Q: The target is a DUF4189 domain-containing protein from an unclassified Lysobacter.

Target sequence: MKAWCYVLLIGLASSGAVRAEQGCPAGLAPIGQAPGPICVPQPGYGLGAPSSSQPSQPQPRGPQWQSRFGAMSIDYTRGKLGTAANMANTRKAEKAAIAQCRANGGDDSSCKKNLLSWGNGCGVVAWGASFAAMRSGASVDAAASEALQVCGQNTGDCQIYYSGCSYPVQY

Starting minibinder: DRTVELDVAGYGELRVHVFESDDRLVVRASGAESREELRDLAEAAKEAIERRFGEEEGWTIRSFSLQGHDGEYLAEFNLEREQ

Predicted structure:
């Protein structure tokens, strides 16, 4: 029995909660020039930028930001997860997450019905003995705290199973 | 949590649930009957939320989510206030 392999994988998932991509502390330069911080809310980002204006504007004078989106899809009965991050819009993120959920063995109807997508933030799945919770938030820490709380209200042995961030990018 | 009524373009008065803590505000809107409708509702609600909580109370939307679970749909907005 390779119980050790499972422990390593779980440890990786829980301890590796994505140090590099998480931590959305510094709003300052999330203008994000350096591989640093993140996502402090600037009134400039929003839900799907395209509804505002056509790009008929002259050449932009400063950096412009484009929203990024992610999604998570779970077939709860079969215990299958699909995810996507850094997608151009929620529809693309959702389709990709559903496709991965199905490729992992999830039922099409369940993968389509149990779907969370988000913009300019992070998604997290907490998984326990008999329950899984999907949450999103502005940072991994915020989403993970809520996911673990929801999971723990319903079952024991909750751990972070997935985390992924989709922060705005400069173009 | 509390209930607030927002004047949402195309939807009239929409009741949303608001949870507030020290520097966070979570606004949840429901009532969509499909994922397509959920997207439309969230886009319209975003503007109303910005007017009601942003311009008057200093909250800023940091992120949002569109969630479906077994045919029930929820849009959630996470707001933070500048110190």
């Amino acid at each position: 029995m390779k119980a050790w392999c499972y422990v390593l994988l779980i440890g990786l998932a829980s301890s590796g909660a994505v140090r590099a991509e998480q931590g959305c502390p510094a709003g300052l330069a999330p203008i994000g020039q350096a591989p640093g911080p993140i996502c402090v809310p600037q009134p400039g980002y929003g839900l799907g930028a395209p509804s505002s204006s056509q790009p008929s504007q002259p050449q932009p004078r400063g950096p412009q930001w484009q929203s990024r989106f992610g999604a998570m899809s779970i077939d709860y009965t079969r215990g299958k997860l699909g995810t996507a991050a850094n997608m151009a819009n929620t529809r693309k993120a959702e389709k990709a997450a559903i496709a991965q959920c199905r490729a992992n063995g999830g039922d099409d109807s369940s993968c389509k019905k149990n779907l969370l997508s988000w913009g300019n933030g992070c998604g997290v799945v907490a998984w326990g003995a008999s329950f899984a919770a999907m949450r999103s938030g502005a940072s991994v820490d915020a989403a993970a705290s809520e996911a673990l709380q929801v999971c723990g209200q319903n079952t024991g042995d909750c751990q972070i199973y997935y985390s992924g961030c989709s922060y705005p990018v400069q173009y | 949590d509390r209930t607030v009524e927002l004047d949402v373009a195309g939807y009239g008065e929409l009741r949303v649930h608001v949870f507030e803590s020290d520097d966070r505000l979570v606004v949840r809107a429901s009532g969509a009957e499909s994922r397509e409708e959920l997207r439309d509702l969230a886009e319209a609600a975003k503007e109303a939320i910005e007017r009601r909580f942003g311009e008057e109370e200093g909250w800023t939307i940091r992120s949002f989510s569109l969630q479906g679970h077994d045919g029930e749909y929820l849009a959630e907005f996470n707001l933070e206030r500048e110190q």

A: All structures and binding changes here are computed from modelled interfaces, not measured.

Q: What does L66F do in the binder's fourth strand?

A: It is predicted to be very harmful. L66 makes a backbone hydrogen bond with the target's S117, but with phenylalanine the binder cannot be placed reliably. That bond needs no particular side chain, so the ring may simply be too bulky.

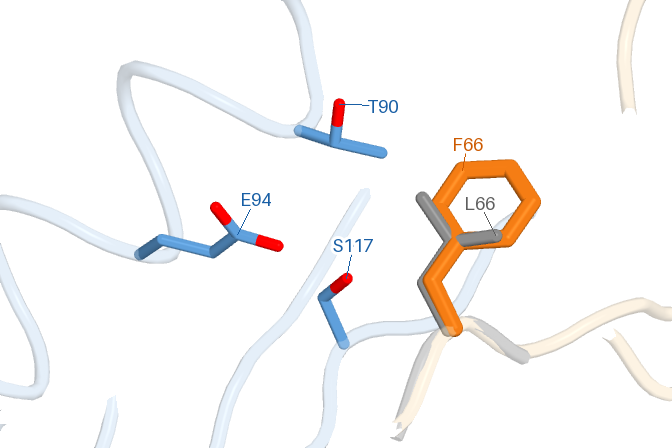
L66F near the target's T90, E94 and S117, with the old side chain gray, the new one orange and target residues blue. Here and below, any dashes link polar atoms that lie close in one sampled model; only those that persist from model to model count as bonds in the text.

Q: And F77M, in the fifth strand?

A: Predicted binding is greatly reduced. F77 has no consistent contact with the target, yet the variant has no dependable binding position. The contacts don't explain this; the ring might support the binder's own fold.

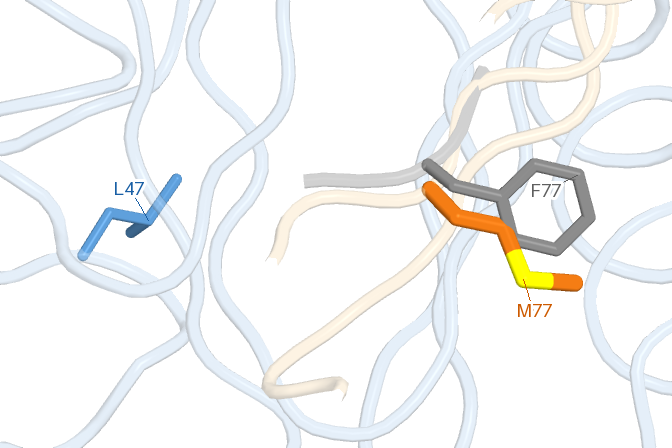
F77M, with the target's L47.

Q: What about R24N with R35Y?

A: The pair is predicted to be strongly deleterious, and its placement is uncertain. R24 formed a salt bridge with the target's E146. R35, on the first helix, paired with the target's E94 and hydrogen-bonded to S117 and the L115 backbone. Both positive charges go, so either loss could matter.

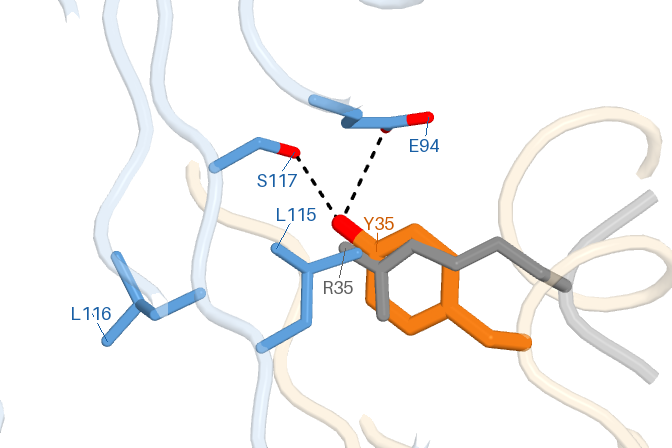
R35Y beside the target's E94, L115, L116 and S117.

Q: How do F64W and Q67I fare in the fourth strand?

A: Predicted binding is greatly improved, and this becomes the parent. The binder settles differently. W64 keeps the contact with the target's F69 and the backbone bond to G119, trading T90 for S67 and N120. The binder's I67 lies against the target's L116, as glutamine did. A broader ring and a better hydrophobic match are both plausible, but their effects aren't separated.

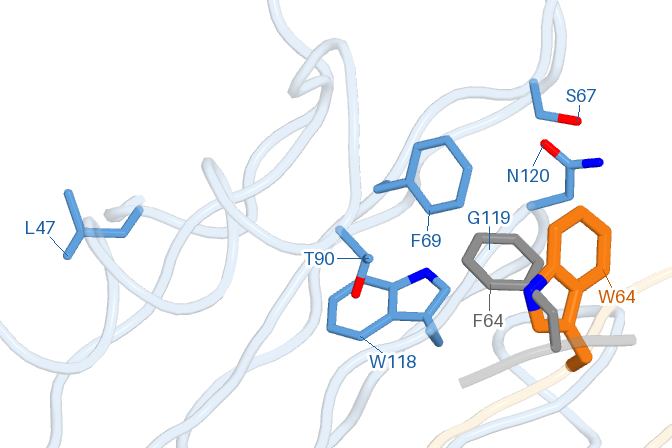
F64W among target residues including S67, F69, T90, G119 and N120.

Q: What if A32L accompanies L66F on this parent?

A: The combination is predicted to be very harmful. A32 sits in a loop without lasting target contact, while L66 bonds to the target's S117 backbone. Again no reliable complex emerges, so F66 is the likelier cause, though L32 is not cleared.

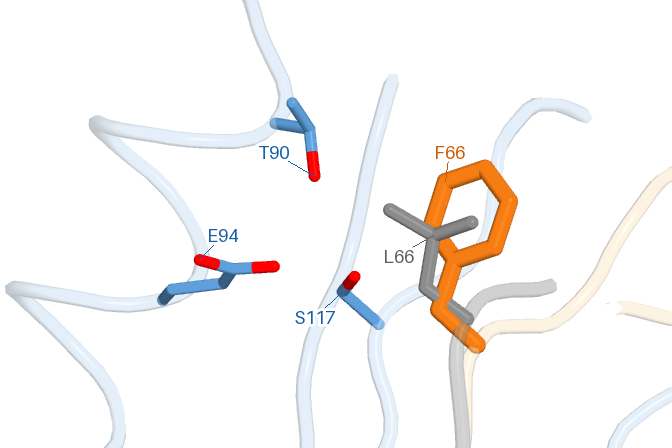
L66F, laid onto the parent's pose, near the target's T90, E94 and S117.

Q: What comes of F19L, A32G and L74M?

A: Predicted binding is sharply reduced, and the binder moves. Positions 19, in the second strand, and 32 make no regular target contact before or after. In the fifth strand, L74 only grazed the target's L8, and methionine loses that. So small a contact change hardly explains the result.

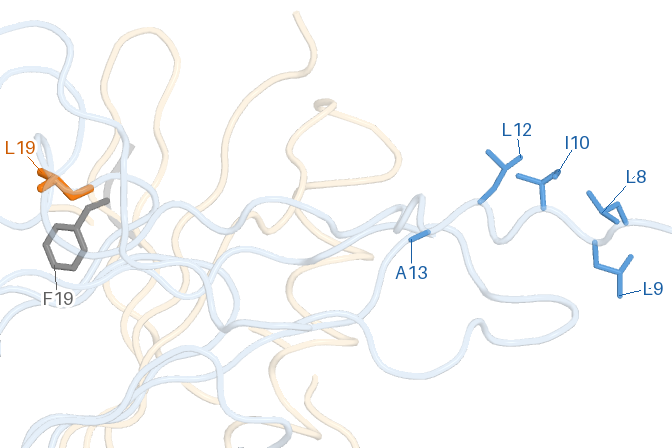
F19L, with the target's L8, L9, I10, L12 and A13.

Q: And R28Y, in the third strand?

A: This substitution is predicted to be deleterious. R28 lies near the target's like-charged R135 but forms a salt bridge with E146. Tyrosine engages neither, and the binder repositions. The attraction apparently outweighs the repulsion.

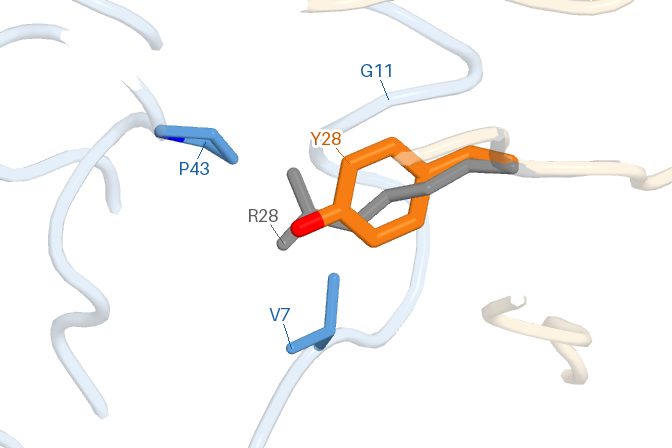
R28Y, with the parent laid onto the new pose, and the target's V7, G11 and P43.

Q: What happens with F19V and I67R?

A: Together they are predicted to be very harmful. Position 19 stays off the interface. R67 still meets the target's L116 but brings positive charge up to R135. The binder shifts, losing its E76 salt bridge to that arginine and its S63 bond to the target's A138 backbone. Repulsion is plausible, though V19 may contribute.

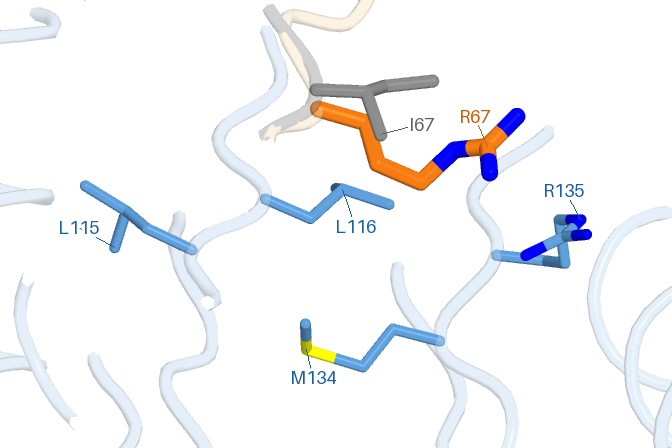
I67R beside the target's L115, L116, M134 and R135.

Q: How about H17T, G68S and H69N?

A: Predicted binding is improved, making this the new parent. Position 17, in the second strand, remains out of contact. S68 keeps glycine's backbone bond to the target's L115, and serine may steady the strand. H69 rested against the target's Y76, whereas N69 brushes K113 and N114. As the binder adjusts, its S63 gains a bond to the target's G137 backbone. No single substitution can take the credit.

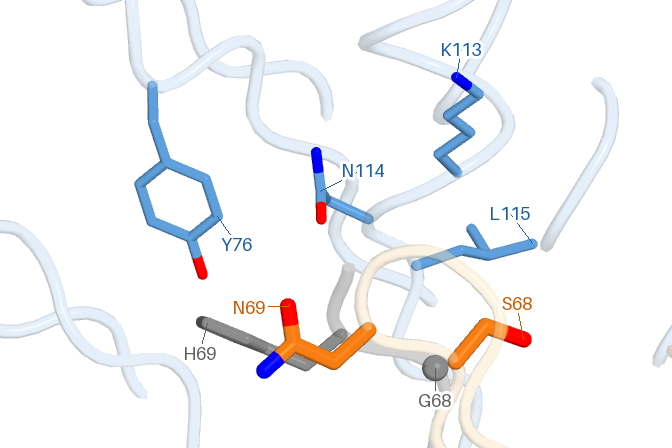
G68S and H69N, with the target's Y76, K113, N114 and L115.

Q: What do I67E and S68W do?

A: This step is predicted to be strongly deleterious. E67 stays against the target's L116 and gains a salt bridge with R135, but W68 leans on K113 and loses the backbone bond to L115. The binder shifts, and its E36 no longer pairs with the target's R91. Disrupted strand pairing may outweigh the new salt bridge, or charge may suit position 67 poorly.

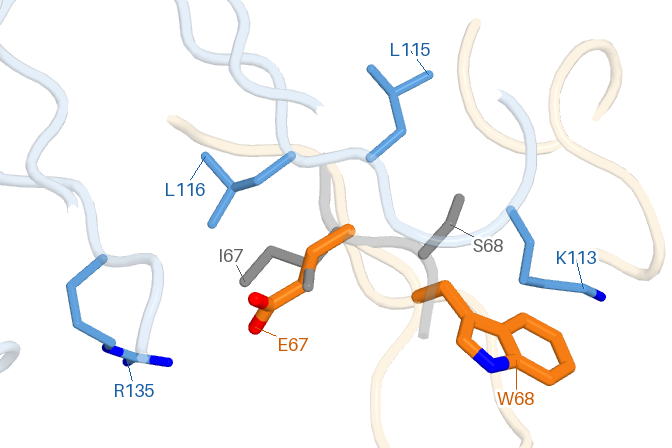
I67E and S68W, with the target's K113, L115, L116 and R135.

Q: And N78V, in the fifth strand?

A: Predicted binding is reduced. N78 lightly contacts the target's S136, G137 and A138, while valine reaches only A138. The binder's R39 gains a hydrogen bond to the target's T90, but S63 loses its bond to G137. Asparagine may help organize this polar patch.

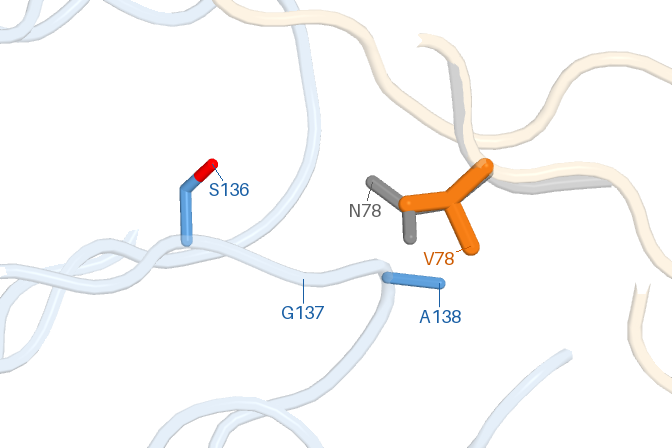
N78V near the target's S136, G137 and A138.

Q: What follows from R35Q, E36D and E82L?

A: They are predicted to be very harmful. Q35 hydrogen-bonds to the target's E94 but gives up arginine's salt bridge and its bonds to L115 and S117. The shorter D36 only skims the target's R91, losing another salt bridge. Loop position 82 stays out of contact. The binder's R62 and S63 also lose contacts with the target's A138 and G137, respectively. Weaker anchoring of the helix is a likely cause.

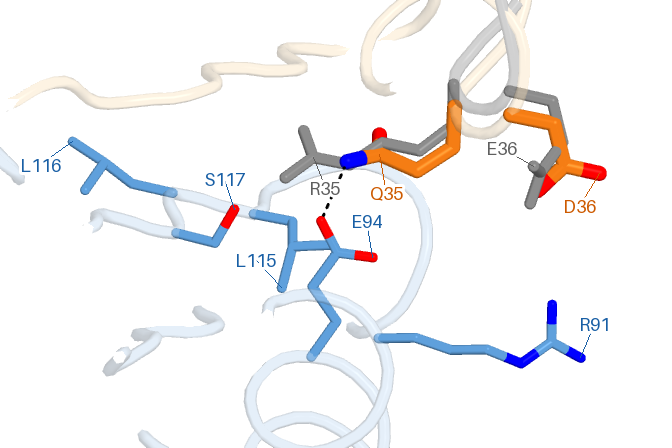
R35Q and E36D, with the target's R91, E94, L115, L116 and S117.

Q: What about L66N?

A: It is predicted to be neutral, and the parent stays. Asparagine keeps the backbone bond to the target's S117, although the binder moves and loses those same R62 and S63 contacts. Position 66 seems not to require a hydrophobic side chain.

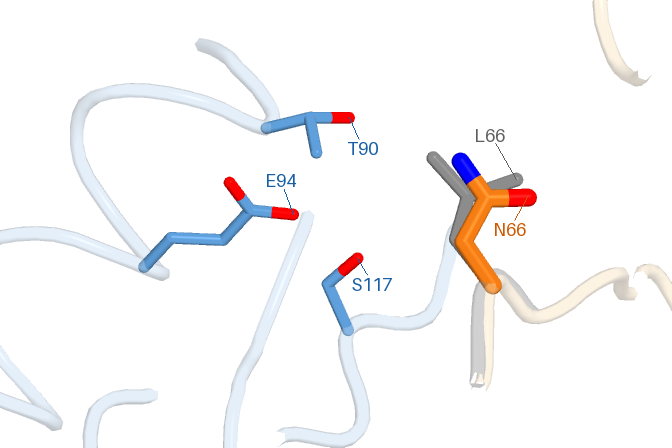
L66N near the target's T90, E94 and S117.

Q: And E36K, L66I and E80Q together?

A: Predicted binding is essentially unchanged, so none is kept. K36 loses the salt bridge to the target's R91, I66 retains the S117 backbone bond, and Q80, like glutamate, just reaches A138. With the binder shifted, its N69 gains a hydrogen bond to the target's Y76, while its D70 loses a backbone bond to K113. The E36 salt bridge looks dispensable, unless other changes compensate.

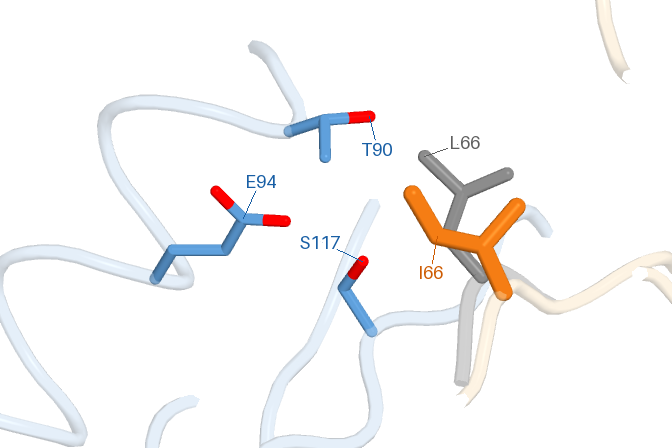
L66I near the target's T90, E94 and S117.

Q: What does S63N do in the fourth strand?

A: It is predicted to be beneficial and is kept. Serine bonded to the target's backbone at G137 and A138. Asparagine bonds to the N120 and G137 backbones and to S136, and nestles against G137 and A138. Its longer amide seems to bridge the two target segments. Elsewhere, the binder's R39 gains a bond to the target's T90, while W64 loses contact with N120 and S65 its bond to S136.

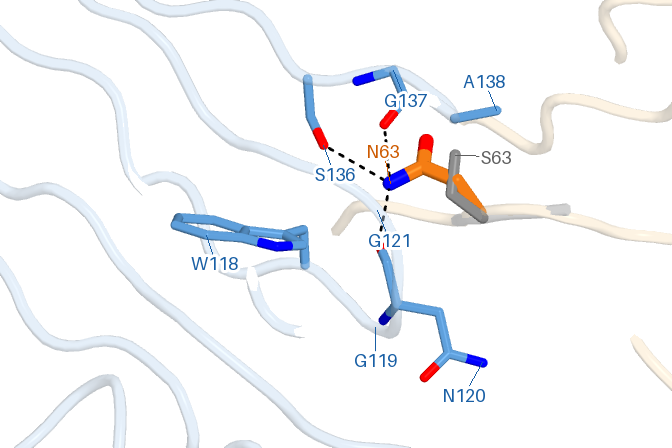
S63N among target residues including N120, S136, G137 and A138.

Q: Which design is best overall?

A: The one carrying H17T, S63N, F64W, Q67I, G68S and H69N. Its predicted binding is greatly improved over the start, with a confidently modelled interface.

Final sequence: DRTVELDVAGYGELRVTVFESDDRLVVRASGAESREELRDLAEAAKEAIERRFGEEEGWTIRNWSLISNDGEYLAEFNLEREQ

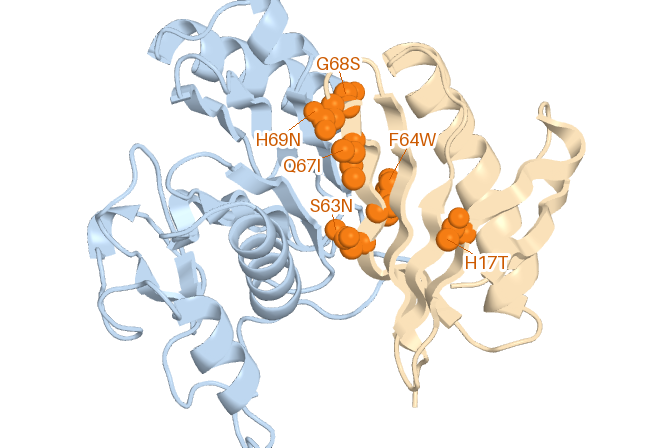
The final complex, with the target pale blue, the binder pale orange and side chains that differ from the start as orange spheres.

Q: What does this target want from a binder?

A: The predictions favor a strand that pairs with the target's L115, S117 and G119 through binder backbone positions 68, 66 and 64. Along it, they favor asparagine at 63 for hydrogen bonding, a medium-sized side chain at 66 and a small one at 68. Tryptophan at 64 against the target's F69 and isoleucine at 67 against its L116 are favored as a pair.

Around that strand, they favor keeping the binder's R35 and R39 by the target's E94, R28 by E146, E76 by R135, and N78 near S136 to A138. Positions 39 and 76 are never varied, so their value is inferred from contacts.

They argue against phenylalanine at binder position 66 and methionine at 77. Less certainly, since these come in combinations, they disfavor charge at 67, bulk at 68, and replacing R35 or F19.